# Tuning a minibinder against bacteriophytochrome Cph2

The target is bacteriophytochrome Cph2 from Pseudomonadota, possibly just one domain of it. The binder is a helical miniprotein of 89 residues.

Target sequence: MAVNVSARQFRQADFVDQLAAILRHSGAEPTRLKLELTESLVLDNVADTITKMNAIKRLGVTFSMDDFGTGYSSLSYLTRLPLDQIKIDRAFVNRLPDNQSDAVIAQTIVTMGRSLGLKVVAEGVENEAQYRFLDSHGCDGYQGYLFSRPLASDDFARFLKQRSS

Starting binder: QKKKFRKRLKKLLLEFFKILLGDDDDKAEEIVDKLMEAVKDNEEAFEALFKFFYNLLKPFAKEDPDYKELFKKFEELYEEYEYEREKKQ

The site on the target has two parts: a loop and short helix running from Phe68 to Thr79, and a helical face running from Gln100 to Leu116. Every structure and every effect on binding described here comes from computation, not experiment. Each design is made from the best one so far, called the template.

## 1. Position 56

Binder leucine 56, which rests against target Leu75 and Met112, changes to histidine. With this swap included, the binder is predicted to track the template closely. His56 keeps the Leu75 contact, loses Met112 and hydrogen-bonds to the backbone of target Gly71, plausibly an even trade. The template stays.

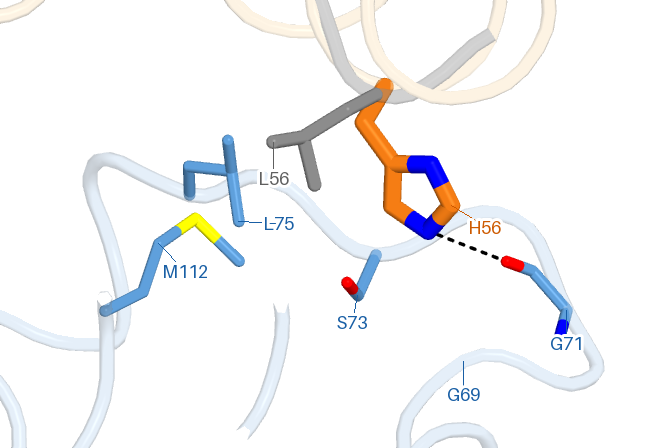
Leucine 56 to histidine, with the old side chain gray, the new one orange, and target residues including Gly71, Leu75 and Met112 blue. These views use one predicted model apiece and draw its polar contacts as dashes; the text counts only contacts that most of the models share.

## 2. Positions 48 and 53

This design changes alanine 48 to tyrosine and phenylalanine 53 to tryptophan. The alanine touches target Ser101, and the phenylalanine target Thr108 and Met112. The variant's predicted affinity comes out far behind the template's. No reliable bound structure emerges, perhaps because the larger side chains crowd the interface.

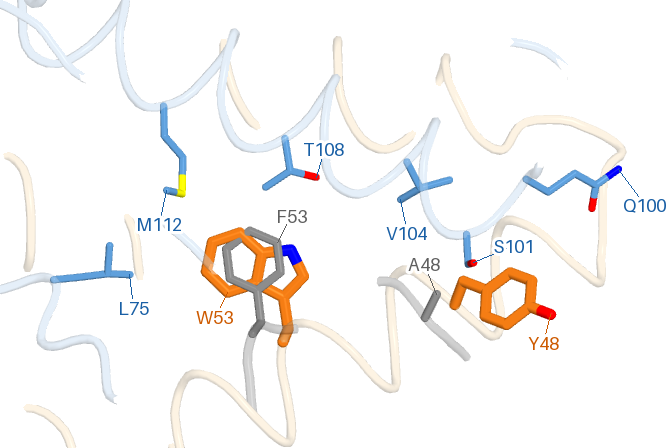
Alanine 48 to tyrosine and phenylalanine 53 to tryptophan, with target Ser101, Thr108 and Met112.

## 3. Positions 34 and 48

Lysine 34, which grazes target Gln107, changes to serine, and alanine 48, against target Ser101, to tyrosine. What the pair produces is weaker predicted binding, with the binder's placement uncertain. Both Tyr48 designs fall behind, suggesting little room for a ring there.

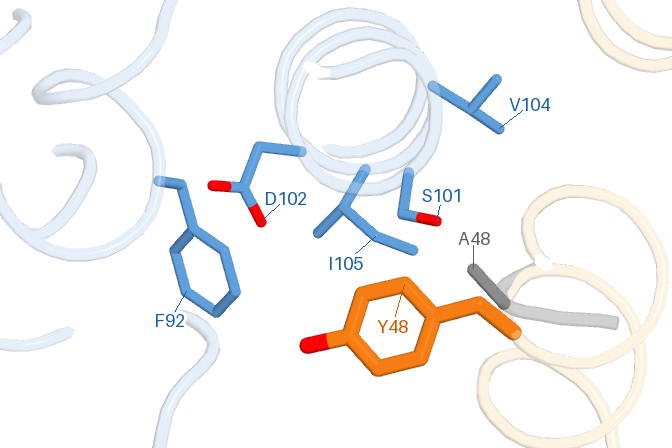
Alanine 48 to tyrosine, with target Ser101, Val104 and Ile105.

## 4. Positions 56 and 59

Leucine 56, on target Leu75 and Met112, changes to glycine, and proline 59, brushing target Tyr72, to alanine. As long as both are included, the binder is expected to outbind the template.

Both new residues only skim the target, but binder Phe52 and Phe53 now reach target Leu75. Removing proline may steady the binder's third helix, or glycine may let the rings settle closer. This design becomes the template.

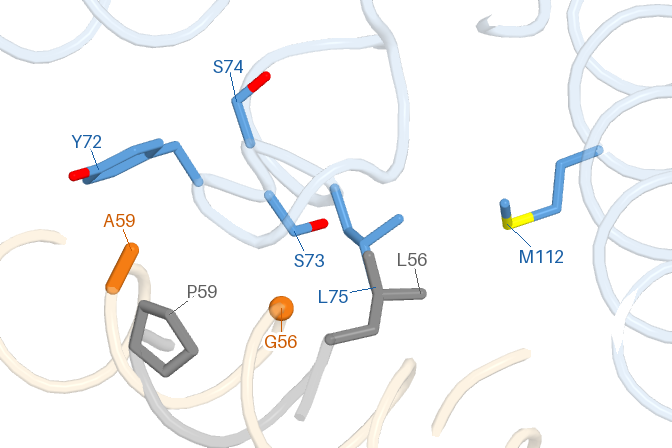
Leucine 56 to glycine and proline 59 to alanine, with target Tyr72, Ser73 and Leu75.

## 5. Positions 21 and 53

The swaps are leucine 21 to glutamate and phenylalanine 53 to isoleucine. The leucine grazes target Ser115, while the ring lies against target Leu75, Thr108 and Met112. Set against the template, the computed affinity comes out behind. Glu21 still grazes Ser115, but Ile53 makes no lasting contact, probably lacking the ring's reach.

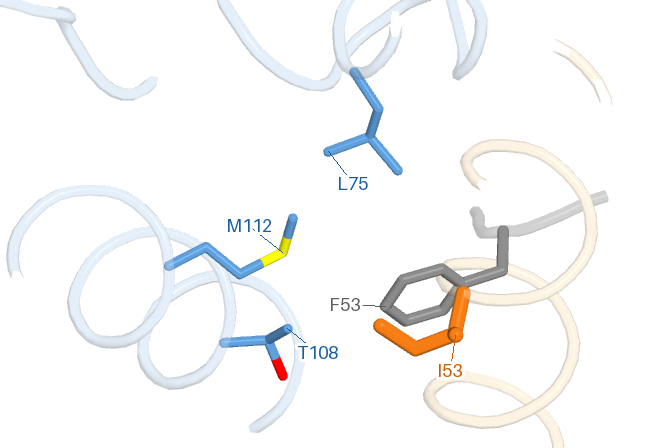
Phenylalanine 53 to isoleucine, with target Leu75, Thr108 and Met112.

## 6. Positions 17 and 53

Two binder rings touching target Met112 change: phenylalanine 17 to glutamate and phenylalanine 53 to valine. The result is much weaker predicted binding and no dependable bound structure. A charge and a short side chain probably cover this greasy patch poorly.

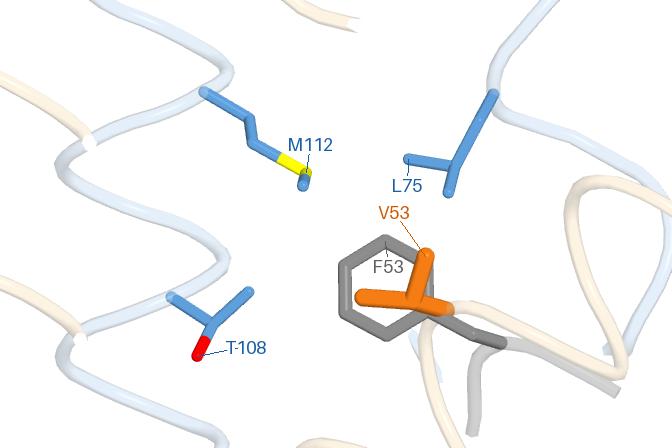
Phenylalanine 53 to valine, with target Leu75, Thr108 and Met112.

## 7. Positions 16 and 64

Phenylalanine 16, on target Leu75, changes to leucine, and aspartate 64, a loop residue with no regular partner, to arginine. With these swaps, the binder is expected to underperform the template. Leu16 loses hold of Leu75, and Arg64 sits near target Arg80. Lost packing and repulsion between positive charges could both contribute.

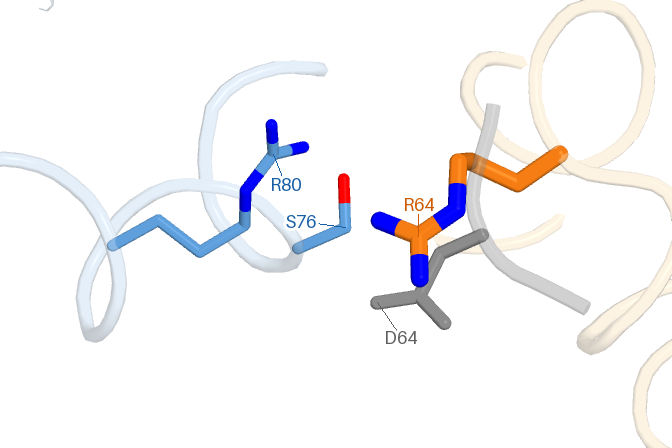
Aspartate 64 to arginine, with target Ser76 and Arg80.

## 8. Positions 49 and 53

Leucine 49, lightly touching target Val104, Ile105 and Thr108, changes to phenylalanine. Phenylalanine 53, on target Leu75, Thr108 and Met112, changes to proline. Predicted affinity comes out far behind the template's, with no clear binding position. Proline removes the ring and likely distorts the third helix.

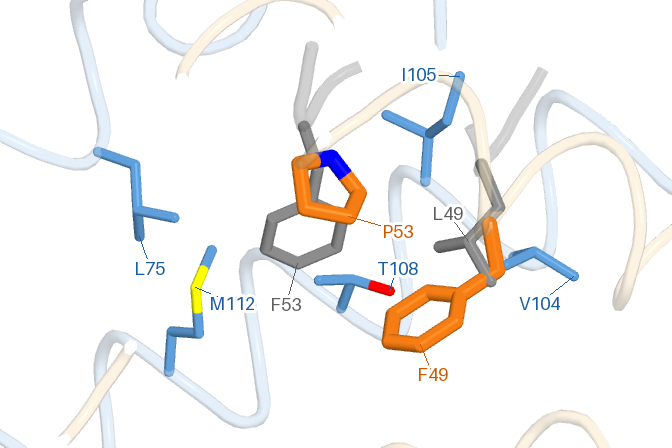
Leucine 49 to phenylalanine and phenylalanine 53 to proline, with target Val104, Thr108 and Met112.

## 9. Positions 52 and 59

Phenylalanine 52, nestled against target Leu75, Ile105 and Thr108, changes to leucine, and alanine 59, skimming target Ser73, to glutamine. What this produces is far weaker modelled binding. The complex is too uncertain to inspect, but leucine may leave the ring's space underfilled.

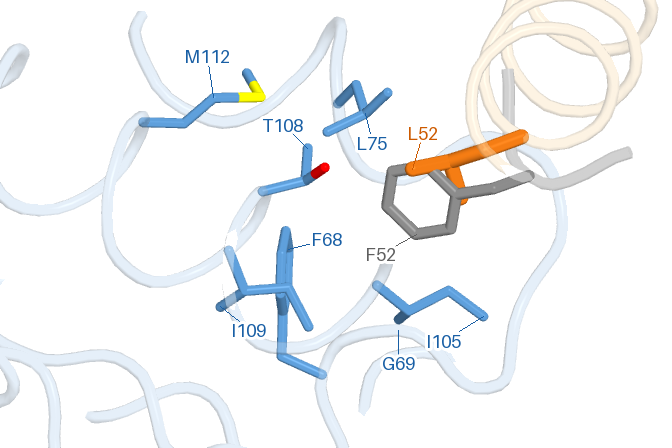
Phenylalanine 52 to leucine, with target Leu75, Ile105 and Thr108.

## 10. Positions 21 and 63

Leucine 21, just reaching target Ser115, changes to alanine, and glutamate 63, against target Tyr77, to tyrosine. Carrying both, the binder is predicted to underperform the template. Ala21 loses touch, Tyr63 meets target Leu43, and binder Asp64 gains a salt bridge to target Arg80. These mixed changes leave the decline unexplained.

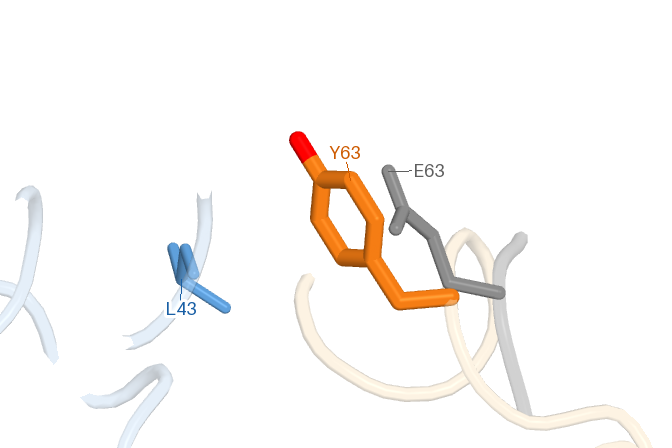
Glutamate 63 to tyrosine near target Leu43, with the old binder superimposed on the new pose.

## 11. Positions 27 and 49

Lysine 27 changes to glutamine and leucine 49 to phenylalanine. The lysine brushes target Ser115, and the leucine target Val104, Ile105 and Thr108. Computed affinity falls far behind the template's, and no trustworthy complex appears. Both Phe49 designs drop sharply, hinting that the ring is too bulky here.

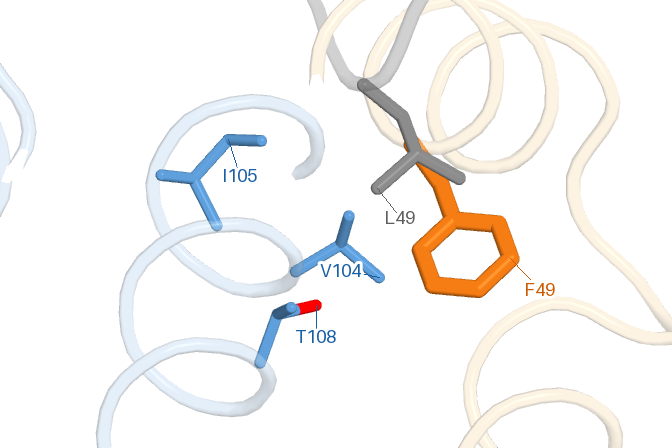
Leucine 49 to phenylalanine, with target Val104, Ile105 and Thr108.

## 12. Positions 53 and 56

Phenylalanine 53, on target Leu75, Thr108 and Met112, changes to glutamate, and glycine 56, grazing target Ser73 and Leu75, to serine. Together they produce weaker predicted binding. Ser56 rests on Leu75, but Glu53 only skims Thr108, and binder Phe16 loses Leu75. Reduced hydrophobic packing is the likely cost.

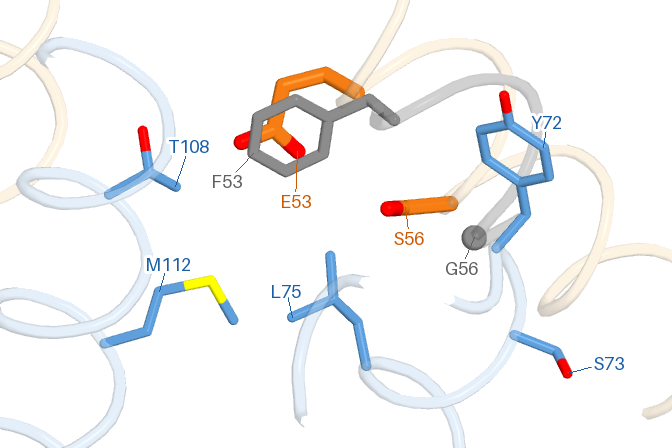
Phenylalanine 53 to glutamate and glycine 56 to serine, with target Leu75, Thr108 and Met112.

## 13. Position 38

In the binder's second helix, alanine 38, which just reaches target Val104 and Gln107, changes to leucine. As long as this swap is included, the binder is predicted to outbind the template.

Leu38 presses against Gln107, binder Lys34 and Leu35 meet target Thr111, and binder Lys27 hydrogen-bonds to the backbone of target Ser115. Some packing on target Val104 and Ile105 goes, but the longer side chain seems to fill a gap and seat the helix better. This becomes the template.

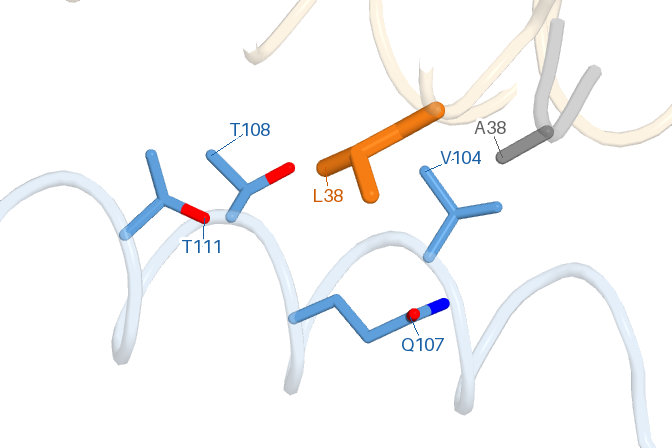
Alanine 38 to leucine, with target Val104, Gln107 and Thr111.

## 14. Positions 42 and 53

Asparagine 42, in a loop brushing target Gln100, changes to phenylalanine, and phenylalanine 53, on target Leu75, Thr108 and Met112, to leucine. Predicted affinity comes out far behind the template's, without a convincing bound structure. Hydrophobicity alone may not suffice at position 53, though the loop swap could also hurt.

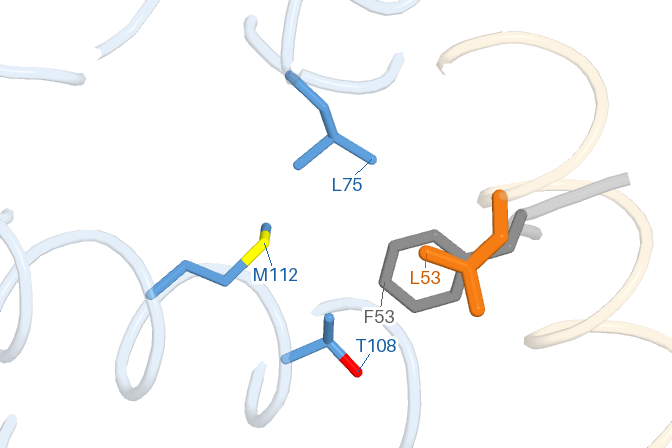
Phenylalanine 53 to leucine, with target Leu75, Thr108 and Met112.

## 15. Position 34

Lysine 34, lying against target Thr111, changes to glutamate. What this charge reversal produces is weaker computed binding. Yet Glu34 keeps the packing, hydrogen-bonds to Thr111 and forms a salt bridge with target Arg114. Binder Leu20 loses target Ser76, but the contacts do not clearly explain the result.

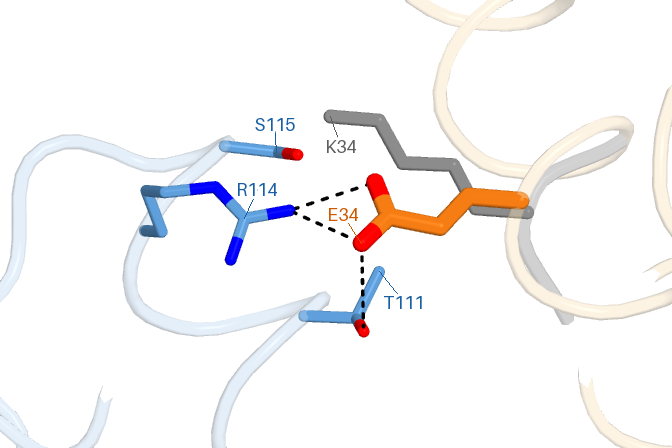
Lysine 34 to glutamate, with target Thr111 and Arg114.

## 16. Position 55

Asparagine 55, against target Tyr72, changes to arginine. With this swap, the binder is expected to track the template closely. Arg55 leans on the same ring, so its length and charge apparently add little. The template keeps asparagine.

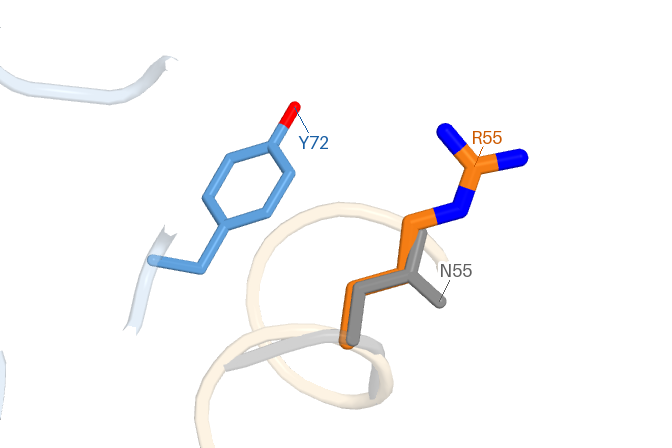
Asparagine 55 to arginine, with target Tyr72.

## 17. Positions 56 and 60

Glycine 56, now grazing target Tyr72 and Leu75, changes to leucine, and phenylalanine 60, on target Ser76 and Tyr77, to aspartate. The variant's predicted affinity, set against the template, comes out ahead.

Asp60 hydrogen-bonds to target Ser74 and Ser76 and to the backbone of Leu75 and Ser76. Leu56 touches target Ser73, while binder Phe17 and Leu20 gain target Leu75. Aspartate suits the exposed backbone NH groups at the start of a helix, so it may be capping the target's short helix, although neither swap is tested alone. Both enter the template.

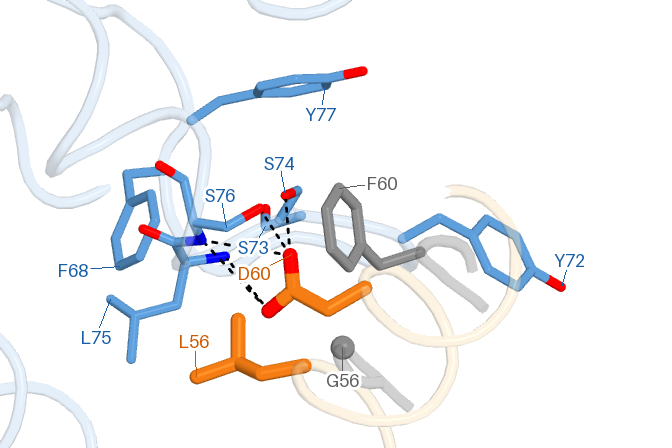
Phenylalanine 60 to aspartate and glycine 56 to leucine, with target Ser73, Ser74, Leu75 and Ser76.

## 18. Positions 52 and 59

Phenylalanine 52, contacting target Gly69, Ile105, Thr108, Ile109 and Met112, changes to tryptophan, and alanine 59, on target Ser74, to methionine. What these produce is essentially unaltered predicted binding. Trp52 keeps the ring's partners, adds target Phe68 and hydrogen-bonds to the Gly69 backbone, while Met59 lies against target Tyr72 and Ser73. Phenylalanine may already fill this pocket well enough, and the template stays.

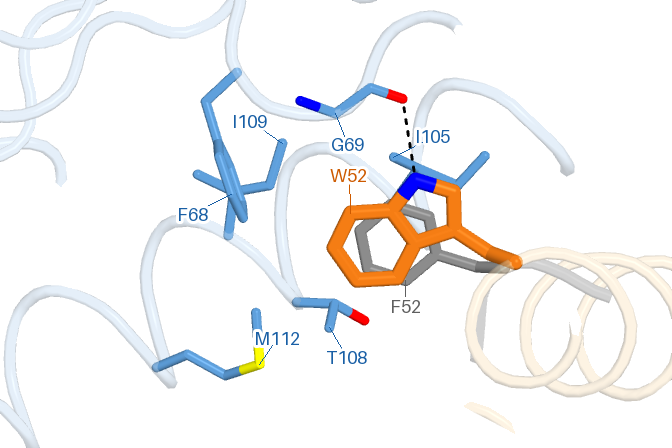
Phenylalanine 52 to tryptophan, with target Phe68, Gly69, Ile105 and Met112.

## What this target wants

The best binder overall is design 17: QKKKFRKRLKKLLLEFFKILLGDDDDKAEEIVDKLMELVKDNEEAFEALFKFFYNLLKADAKEDPDYKELFKKFEELYEEYEYEREKKQ

It is predicted to bind far better than the start, with a confidently modelled interface. It carries alanine 38 to leucine, proline 59 to alanine and phenylalanine 60 to aspartate, while position 56 is back to leucine.

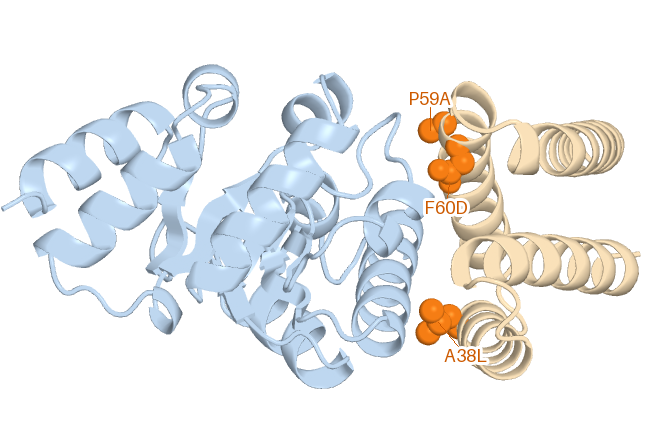
The final complex, with the target pale blue, the binder pale orange and side chains that differ from the start as orange spheres.

The predictions favor an aromatic center. Binder Phe52 and Phe53 cover the target helix around Thr108 and Met112, while binder Phe16, Phe17 and Leu20 gather on target Leu75. Position 52 appears to accept tryptophan too. Every design replacing Phe53 falls behind, though each carries a second swap.

Around that center, they favor leucine at binder position 38, against target Gln107, and aspartate at 60, alongside Leu56, to hydrogen-bond with target Ser74 through Ser76. Binder positions 55 and 56 tolerate some variety, and alanine appears to suit 59.

They argue, from paired swaps, against large rings at binder positions 48 and 49, smaller or charged replacements for the central phenylalanines, and a positive charge near target Arg80. They also prefer lysine to glutamate at binder position 34, where a new salt bridge comes with weaker predicted binding.